# Mutating an antibody Fv against a cyanovirin-N domain protein

The starting design is an antibody Fv of 226 residues that sits with loops from both its heavy and light chains against a cyanovirin-N domain-containing protein from Desulfovibrionaceae. The target sequence may cover only one domain of that protein.

Target: MYKIILTTILTLLMSAHTGLCENLCDQIYNSDLYHLCSDEPELIKNGDLRNLGMGQCNLIENENIYYYCKGDNGQIIDRNWRALADGNCHLISGDQGLYYYCKKKINKKPR

Starting design: VH: EVQLQESGPSLVKPSQTLSLTCSVTGDSVTSGLWNWIRKFPGNKLEYMGYIDDSGNAAYNPSLESRISITRDTSKNQYYLQLNSVTTEDTATYFCARFYEDPADEYWGQGTTLTVSS VL: QAVVTQESALTTSPGETVTLTCRSSTGAITEDHIVNWVQEKPDHLFTGLIGGKNNRVPGVPARFSGSLIGDKAALTITGAQTEDEAIYFCALLYKLRFVFGGGTKLTVL

Computed backbone of the complex, before any changes:
Amino acid sequence: MYKIILTTILTLLMSAHTGLCENLCDQIYNSDLYHLCSDEPELIKNGDLRNLGMGQCNLIENENIYYYCKGDNGQIIDRNWRALADGNCHLISGDQGLYYYCKKKINKKPR
Amino acid sequence: EVQLQESGPSLVKPSQTLSLTCSVTGDSVTSGLWNWIRKFPGNKLEYMGYIDDSGNAAYNPSLESRISITRDTSKNQYYLQLNSVTTEDTATYFCARFYEDPADEYWGQGTTLTVSS
Amino acid sequence: QAVVTQESALTTSPGETVTLTCRSSTGAITEDHIVNWVQEKPDHLFTGLIGGKNNRVPGVPARFSGSLIGDKAALTITGAQTEDEAIYFCALLYKLRFVFGGGTKLTVL
């Protein structure tokens, strides 16, 4: 009885939490950012975004994406990538894919 | 203001390839989300796919084996190719621009395709 | 495998307020979802009404508004007019494509 109830509660909590996080990537219309958000870097066609998704920062040519990948937020000049790095998703404008990617990342915070 | 105009054949025989053109004015095909939608007899809409601002296409899985969406930025046009058509592909085909911020949504007038022997 | 569901038909009268709803099989529609509303008139005249996060497309009359009601998206026509007789579709962005509802035929009598 106790083991069955505890397992059921844990399953329900995991299902609810996972469902909320995954719905954010579904709102992205740019295919490369969708795949980045969905942790499918092998499907990304843009080289810099693919390297970001694979964690290969030294292969990234765009300076803002490079510094984002390295975690050197102070060197990021682009407003949207800086906002992403700082977790200030509401400051991202003109790039809905990056906005939803940002929202996904802040909802993935450790407990 | 964005305007879209579909062009192509009105009649295609089964097993042939349908090729449609969407001519765009008022903005570049490299800006926004450029879609193909069809409406069947009986008022059912089917989203077919799009080409995004990076030139990457994505398709409805039901069509993925026979659909291609491409663009020509120098002509400011994007295209639908649908292979191996059957009579079930008889529909009115629309090109459309969707964009989120600011909200806009523009549709072409549609072009009716009949697939018949 | 998303299915978007709408009322098949609604009837209203001139001057009345009518609300059309849009439900997703994938879960509740929230403020983070992208929902488009489009009007179809004869002959295949599609006019975008609401896009993005419930924003009216420029040039669309103010009587059209988008909102959330519970776990559904909603299109409200405040003070319906006879020219509003049309088929109304909602579309939800899902995994790199829009999924259309079956459409609501609105009759204004």
């Amino acid at each position: 009885m106790y083991k069955i109830i505890l397992t059921t509660i844990l399953t329900l909590l995991m299902s609810a939490h996972t469902g909320l996080c995954e719905n954010l990537c579904d709102q992205i219309y740019n295919s490369d950012l969708y795949h980045l958000c969905s942790d499918e870097p092998e499907l990304i066609k843009n080289g810099d975004l693919r390297n970001l998704g694979m964690g290969q920062c030294n292969l990234i040519e765009n300076e803002n994406i490079y510094y984002y990948c390295k975690g050197d937020n102070g060197q990021i000049i682009d407003r949207n990538w800086r906002a992403l790095a700082d977790g200030n998703c509401h400051l991202i404008s003109g790039d809905q894919g990056l906005y939803y990617y940002c929202k996904k990342k802040i909802n993935k915070k450790p407990r | 203001e964005v305007q879209l105009q579909e062009s192509g054949p009105s009649l295609v025989k089964p097993s042939q390839t349908l090729s449609l053109t969407c001519s765009v004015t008022g903005d570049s095909v490299t800006s926004g989300l450029w879609n193909w939608i069809r409406k069947f007899p009986g008022n059912k809409l089917e989203y077919m796919g799009y080409i995004d601002d990076s030139g990457n296409a994505a398709y409805n899985p039901s069509l993925e084996s026979r659909i291609s969406i491409t663009r020509d930025t120098s002509k400011n046009q994007y295209y639908l190719q649908l292979n191996s058509v059957t009579t079930e592909d008889t529909a009115t085909y629309f090109c459309a621009r969707f964009y989120e911020d600011p909200a806009d949504e523009y549709w072409g007038q549609g072009t009716t395709l009949t697939v018949s022997s | 495998q998303a299915v978007v569901t709408q009322e098949s038909a609604l009837t209203t009268s001139p001057g009345e307020t009518v609300t059309l709803t849009c439900r997703s099989s994938t879960g509740a529609i929230t403020e983070d979802h992208i929902v488009n509303w489009v009007q179809e008139k004869p002959d295949h005249l599609f006019t975008g009404l609401i896009g993005g996060k419930n924003n009216r497309v420029p040039g669309v009359p103010a009587r059209f508004s988008g909102s959330l009601i519970g776990d559904k998206a909603a299109l409200t026509i405040t003070g319906a007019q006879t020219e509003d007789e049309a088929i109304y579709f909602c579309a939800l962005l899902y995994k790199l494509r829009f999924v259309f509802g079956g459409g609501t035929k609105l009759t204004v009598l």

Residues are numbered sequentially along each chain, not by an antibody scheme. All structures and binding outcomes here are computed predictions, not assay measurements.

Light CDR-L3, from L93 to L96, lies along target D26, Q27, Y29, S31 and Y34. In CDR-L1, light H33 and I34 rest on target Q27, and light D32 forms a salt bridge with target K103. Heavy L33 and Y50 meet target Y29, heavy D52 and N56 hydrogen-bond to target S31, and heavy E100 touches target Q96.

Each mutant is built on and compared with the baseline, the best design up to that point.

## 1. Heavy Y99F and light Y94R

Computed against the starting design, heavy Y99F with light Y94R is positive for binding. Light Y94 in CDR-L3 only packs against target D26, whereas arginine keeps that contact and adds a salt bridge. Heavy Y99 grazes target Y29 and G94, and phenylalanine makes no lasting contact. The new charge pair is the likelier cause, though neither mutation is tried alone. Both enter the baseline.

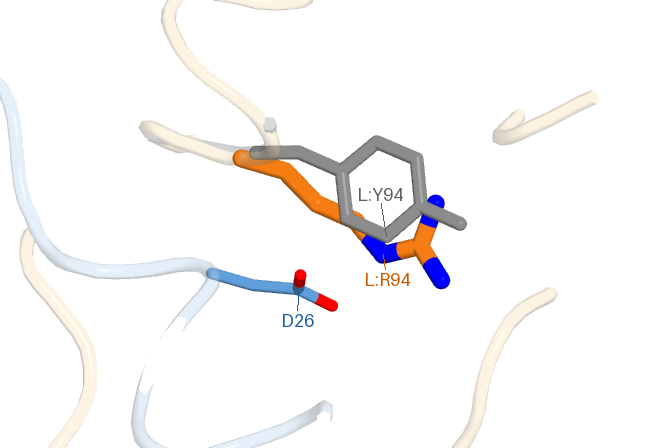
Light Y94R beside target D26, with the old side chain in gray, the new one in orange and the target in blue. Only one of the repeated predictions is pictured each time, with dashes for its possible hydrogen bonds; the description keeps to bonds found in a majority of the models.

## 2. Light I34F and light K53G

All told, the light I34F, K53G mutant is predicted to bind much more weakly. In the baseline, light I34 packs against target Y100 and makes a backbone hydrogen bond to target Q27, while light K53 brushes target Y99 and Y100. The mutant has no reliable docked position, so its contacts are unknown. The ring may crowd the site, or glycine may loosen CDR-L2. Neither is kept.

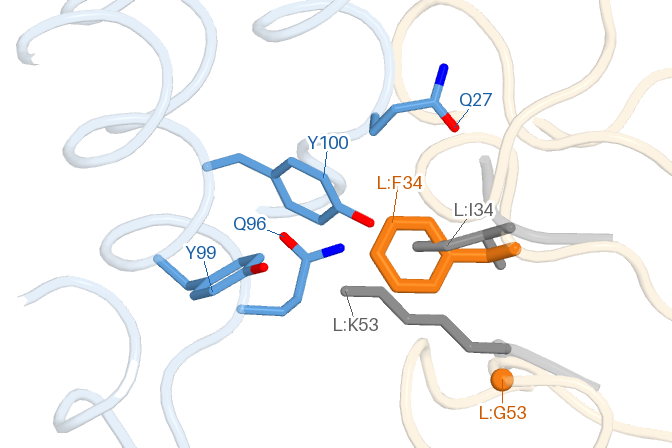
Light I34F and K53G, overlaid on the baseline pose, with target Q27, Q96, Y99 and Y100.

## 3. Light L93T

After light L93T, the binder is expected to bind far more loosely. The leucine lies against target Q27 and Y29, and with threonine the complex cannot be placed with confidence. Threonine is shorter and more polar, which suggests that this spot needs a sizeable nonpolar surface. Leucine stays.

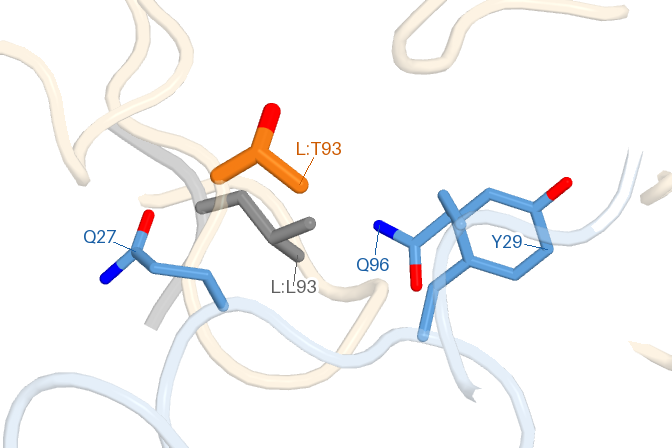
Light L93T, overlaid on the baseline pose, with target Q27, Y29 and Q96.

## 4. Heavy N56L and light H33N

The predicted effect of heavy N56L with light H33N is negative. Heavy N56 in CDR-H2 hydrogen-bonds to target S31 and D32. Leucine cannot, and only skims target K45. Light N33 swaps histidine's packing on target Q27 for a hydrogen bond, and light K95 gains contact with target Y34. The lost CDR-H2 bonds may outweigh these gains. The baseline stands.

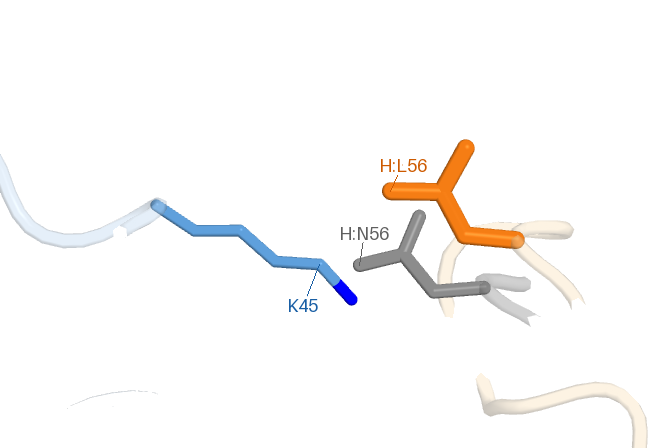
Heavy N56L near target K45, with the previous binder overlaid on the mutant's pose.

## 5. Heavy E100L and light L93Q

Against the baseline, heavy E100L with light L93Q is computed to be strongly negative for binding. The original residues touch target Q96 (heavy E100) and target Q27 and Y29 (light L93), and the mutant yields no trustworthy pose. Glutamine, like threonine, puts a polar group at light 93, although the CDR-H3 mutation may share the blame. Both are dropped.

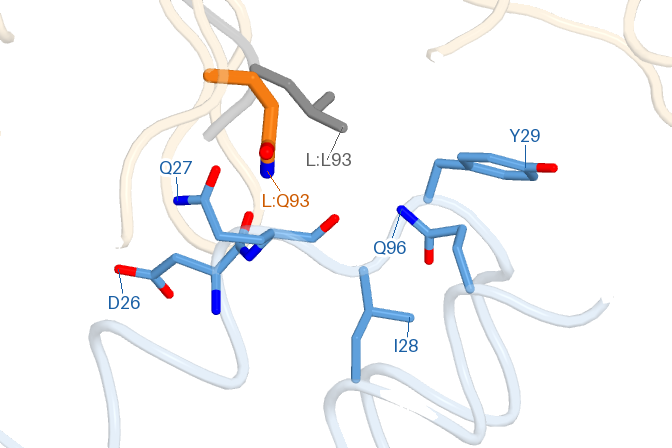
Light L93Q, overlaid on the baseline pose, with target D26 to Y29 and Q96.

## 6. Light I34L and light L93W

Overall, the light I34L, L93W mutant is predicted to bind much more strongly. Tryptophan retains the packing on target Q27 and Y29, extends it to target I28 and hydrogen-bonds to the I28 backbone. Its indole offers both a broad nonpolar face and an NH donor, which plausibly suits this loop.

Light L34 packs on target Q27 and Y29, giving up isoleucine's backbone bond and its contact with target Y100. Heavy E100 also reaches target Y29, while light L96 leaves that residue and heavy N56 loses its bond to target S31. The credit cannot be divided, and both mutations join the baseline.

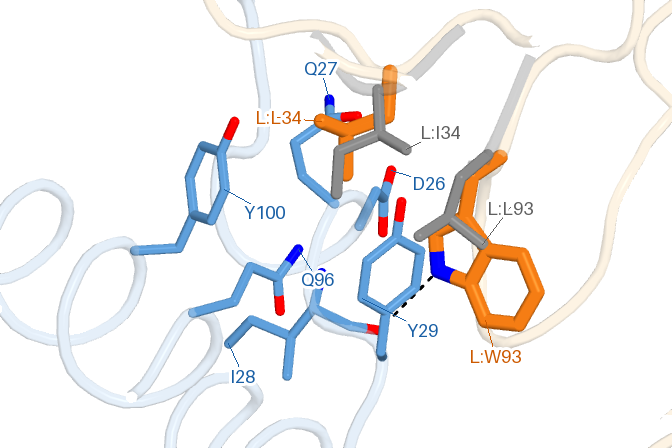
Light L93W and I34L with target D26 to Y29, Q96 and Y100.

## 7. Heavy A57L and light L96Q

With heavy A57L and light L96Q, binding is predicted to be much looser. Heavy A57 hardly reaches target K45, and leucine finds no steady partner. Light Q96 keeps leucine's contacts with target S31 and Y34 and adds hydrogen bonds to the target backbone at I28 and Y29. Light D32 gains packing on target Y100, but heavy Y50 loses its bond to the target Y29 backbone and light L34 slips off target Q27. New hydrogen bonds may not repay the cost of burying an amide and disturbing neighbors. Neither mutation is kept.

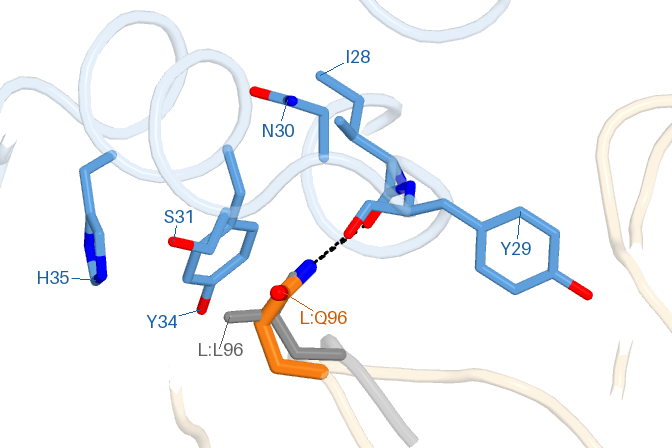
Light L96Q with target I28 to S31, Y34 and H35.

## 8. Light L96H

The modelled effect of light L96H on binding is strongly negative. Leucine nestles against target S31 and Y34, whereas the histidine mutant has no dependable pose. This single mutation suggests that a rigid, polar ring fits poorly where an aliphatic side chain sits. Leucine remains.

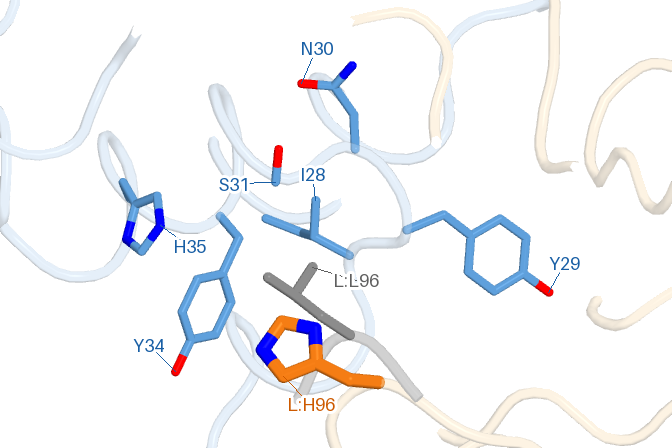
Light L96H with target I28 to S31, Y34 and H35.

## 9. Heavy N56T and light D32G

Heavy N56T with light D32G computes as strongly negative for binding relative to the baseline. Threonine trades the hydrogen bond to target D32 for packing on target K45. Light G32 keeps the backbone bond to target Y100 but loses the salt bridge to target K103 and the contact with target L24. Light L34 also leaves target Q27. Removing the aspartate ends a like-charge approach to target E22, but that apparently does not cover the losses. The baseline is unchanged.

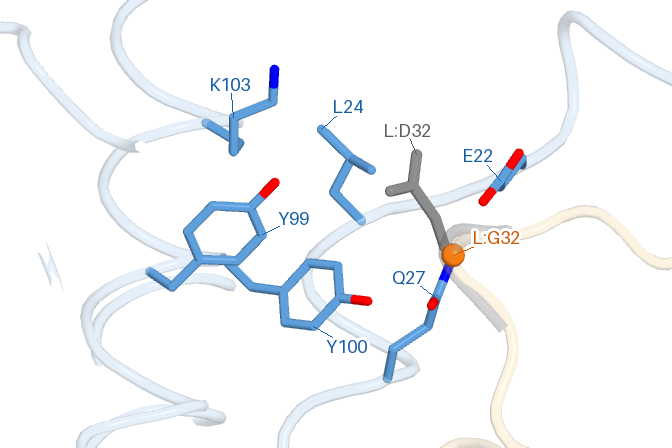
Light D32G with target E22, L24, Q27, Y99, Y100 and K103.

## 10. Heavy Y50N and heavy E100Y

On balance, the heavy Y50N, E100Y mutant is predicted to bind about as well as the baseline. Heavy N50 loses tyrosine's bond to the target Y29 backbone, and heavy Y100 touches target Q96 but no longer Y29. Meanwhile, heavy D52 gains hydrogen bonds to target S31, and heavy D53 gains one to target N30. These may offset the losses. The mutations are not carried forward.

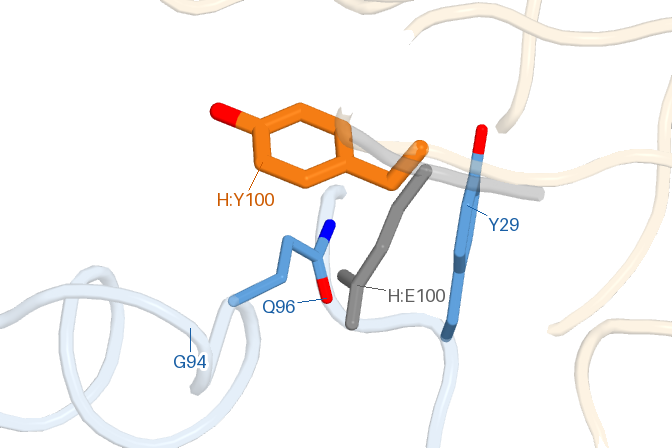
Heavy E100Y with target Y29, G94 and Q96.

## 11. Heavy F99R

After heavy F99R, the binder is predicted to bind tighter. Neither side chain at this CDR-H3 position touches the target consistently, so direct contacts do not explain the gain. Heavy D52 does pick up hydrogen bonds to the side chain and backbone of target S31, hinting at an indirect effect on how the heavy chain sits. Arginine enters the baseline.

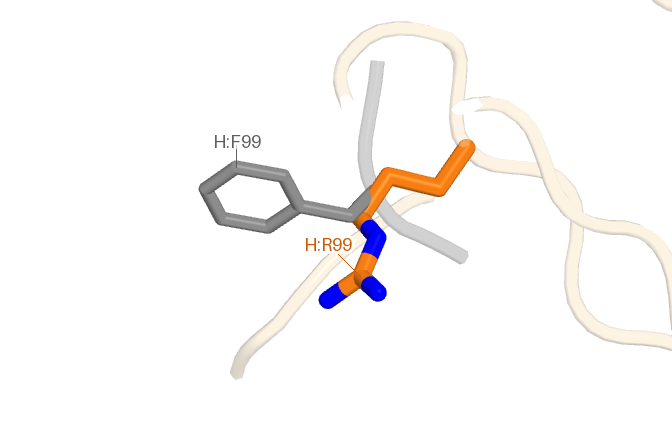
Heavy F99R, with no target residue close enough to be drawn.

## 12. Light R94H and light K95A

The expected effect of light R94H with K95A is strongly negative. Histidine still touches target D26 but loses the salt bridge. Alanine keeps the backbone-to-backbone bond with target D26, while its packing shifts to target Y34. Heavy D52 lets go of target S31, and light D32 of target L24. Removing two positive charges beside an aspartate is a plausible cause. Both mutations are discarded.

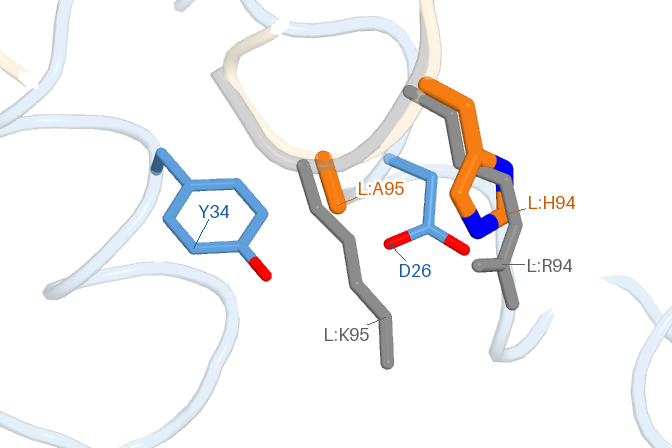
Light K95A and R94H with target D26 and Y34.

## 13. Heavy A57G and light K95R

Computed against the baseline, heavy A57G with light K95R is roughly flat for binding. Heavy 57 goes from no steady contact to a faint one with target K45. Light R95 preserves lysine's backbone bond and packing with target D26, and adds a salt bridge to it and contact with target Y34. With light R94 already paired to that aspartate, a second bridge may add little. The baseline stays.

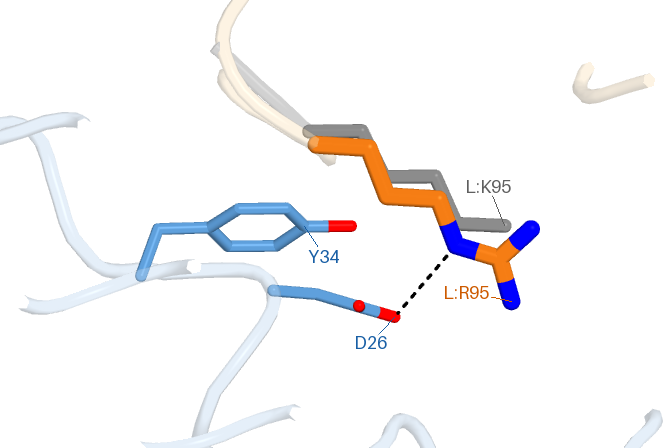
Light K95R with target D26 and Y34.

## 14. Heavy Y50F and light H33K

Taken together, heavy Y50F and light H33K are predicted to weaken binding greatly. Without its hydroxyl, heavy 50 loses the bond to the target Y29 backbone and only grazes target Y29 and S31. Light 33 moves from target Q27 to N23. Hydrogen bonds from heavy E100 to target Y29 and from light K53 to target Y100 also disappear. Mutant 10 lost the heavy Y50 bond without a net cost, so light H33K may matter more, though this is untested. Neither is kept.

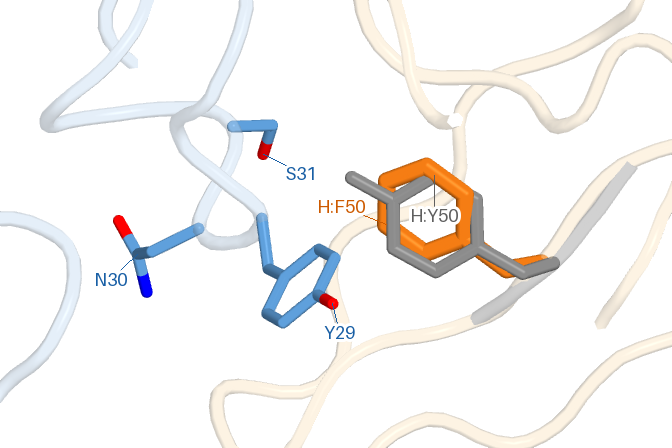
Heavy Y50F with target Y29, N30 and S31.

## 15. Heavy N56K and light K95N

After heavy N56K and light K95N, the binder is expected to hold on far more loosely. Heavy K56 still packs on target K45, now like charge against like, and loses the bond to target D32. Light N95 keeps its target D26 contacts and adds hydrogen bonds to target D26 and Y34, while light R94 gains a salt bridge to target E22. However, heavy D52 loses its bond to the target S31 backbone, heavy E100 its bond to target Y29, and light L34 its contact with target Q27. Less suitable charges at both mutated sites may be responsible. The baseline holds.

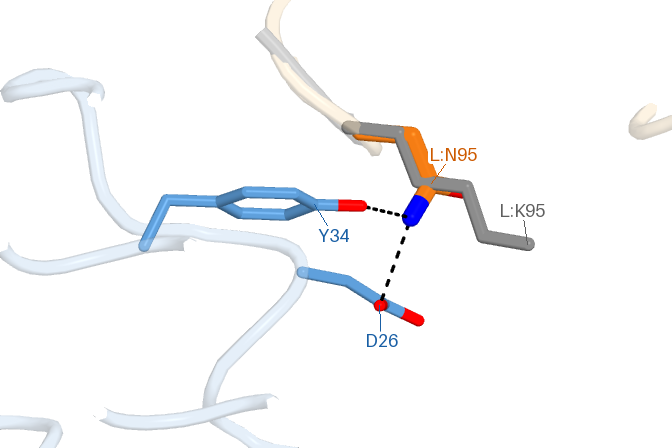
Light K95N with target D26 and Y34.

## 16. Light L34I and light L96Y

The predicted effect of light L34I with L96Y is strongly negative. Isoleucine regains its backbone bond to target Q27 and its contact with target Y100, while still packing on target Q27 and Y29. Light Y96 touches target Y34 but loses S31. Heavy E100 shifts from target Y29 to Q96, and light K53 loses its bond to target Y100, although heavy N56 and D101 gain contacts with target S31 and S93. Given the histidine result, the ring at light 96 is the likelier culprit. Neither mutation is adopted.

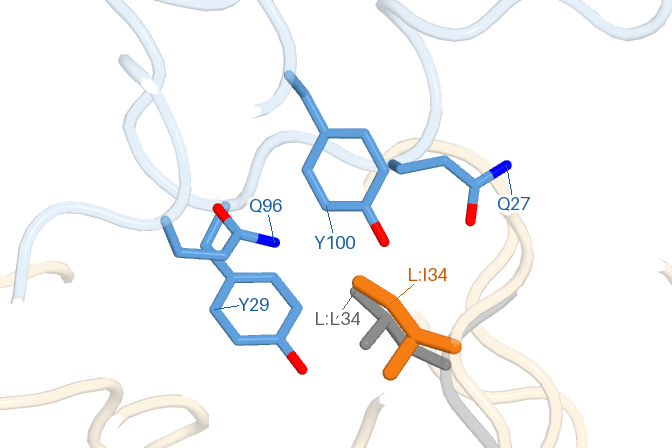
Light L34I with target Q27, Y29, Q96 and Y100.

## The final design

The best design overall is mutant 11, which differs from the start by heavy Y99R and light I34L, L93W and Y94R. It is predicted to bind far better than the starting design, and its interface is modelled with confidence.

Final design: VH: EVQLQESGPSLVKPSQTLSLTCSVTGDSVTSGLWNWIRKFPGNKLEYMGYIDDSGNAAYNPSLESRISITRDTSKNQYYLQLNSVTTEDTATYFCARFREDPADEYWGQGTTLTVSS VL: QAVVTQESALTTSPGETVTLTCRSSTGAITEDHLVNWVQEKPDHLFTGLIGGKNNRVPGVPARFSGSLIGDKAALTITGAQTEDEAIYFCALWRKLRFVFGGGTKLTVL

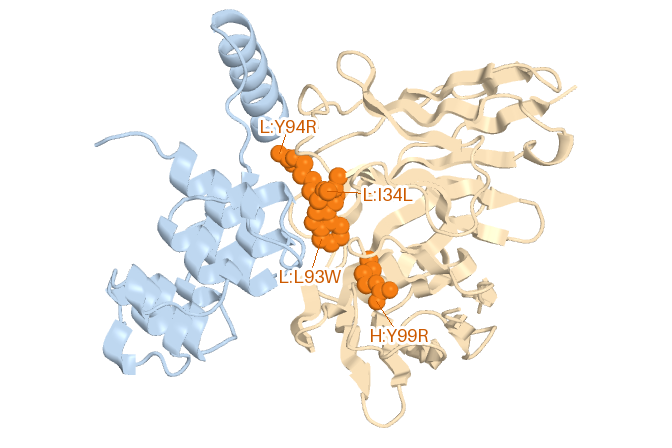
The whole final complex, with the target in pale blue, the binder in pale orange and the side chains that differ from the start as orange spheres.

## What this target wants

The predictions favor a binder whose CDR-L3 fits closely along target D26 to Y34. Light 93 does best with tryptophan, paired with leucine at light 34, covering target Q27 and Y29 and bonding to the I28 backbone. Positive side chains at light 94 and 95 suit target D26, with arginine at 94 and either lysine or arginine at 95. Light 96 favors leucine against target S31 and Y34.

Around this core, the favored designs keep light D32 against target K103, light H33 on target Q27, and heavy D52 and N56 hydrogen-bonding to target S31 and D32. The evidence for these is less direct, since heavy D52 is never mutated and the others change only in pairs. Arginine at heavy 99 is predicted to help without any steady target contact.

The predictions argue against threonine or glutamine at light 93, rings or polar side chains at light 96, and stripping positive charge from beside target D26. They also give little reward for new hydrogen bonds that come at the expense of existing contacts around target Q27 and Y29.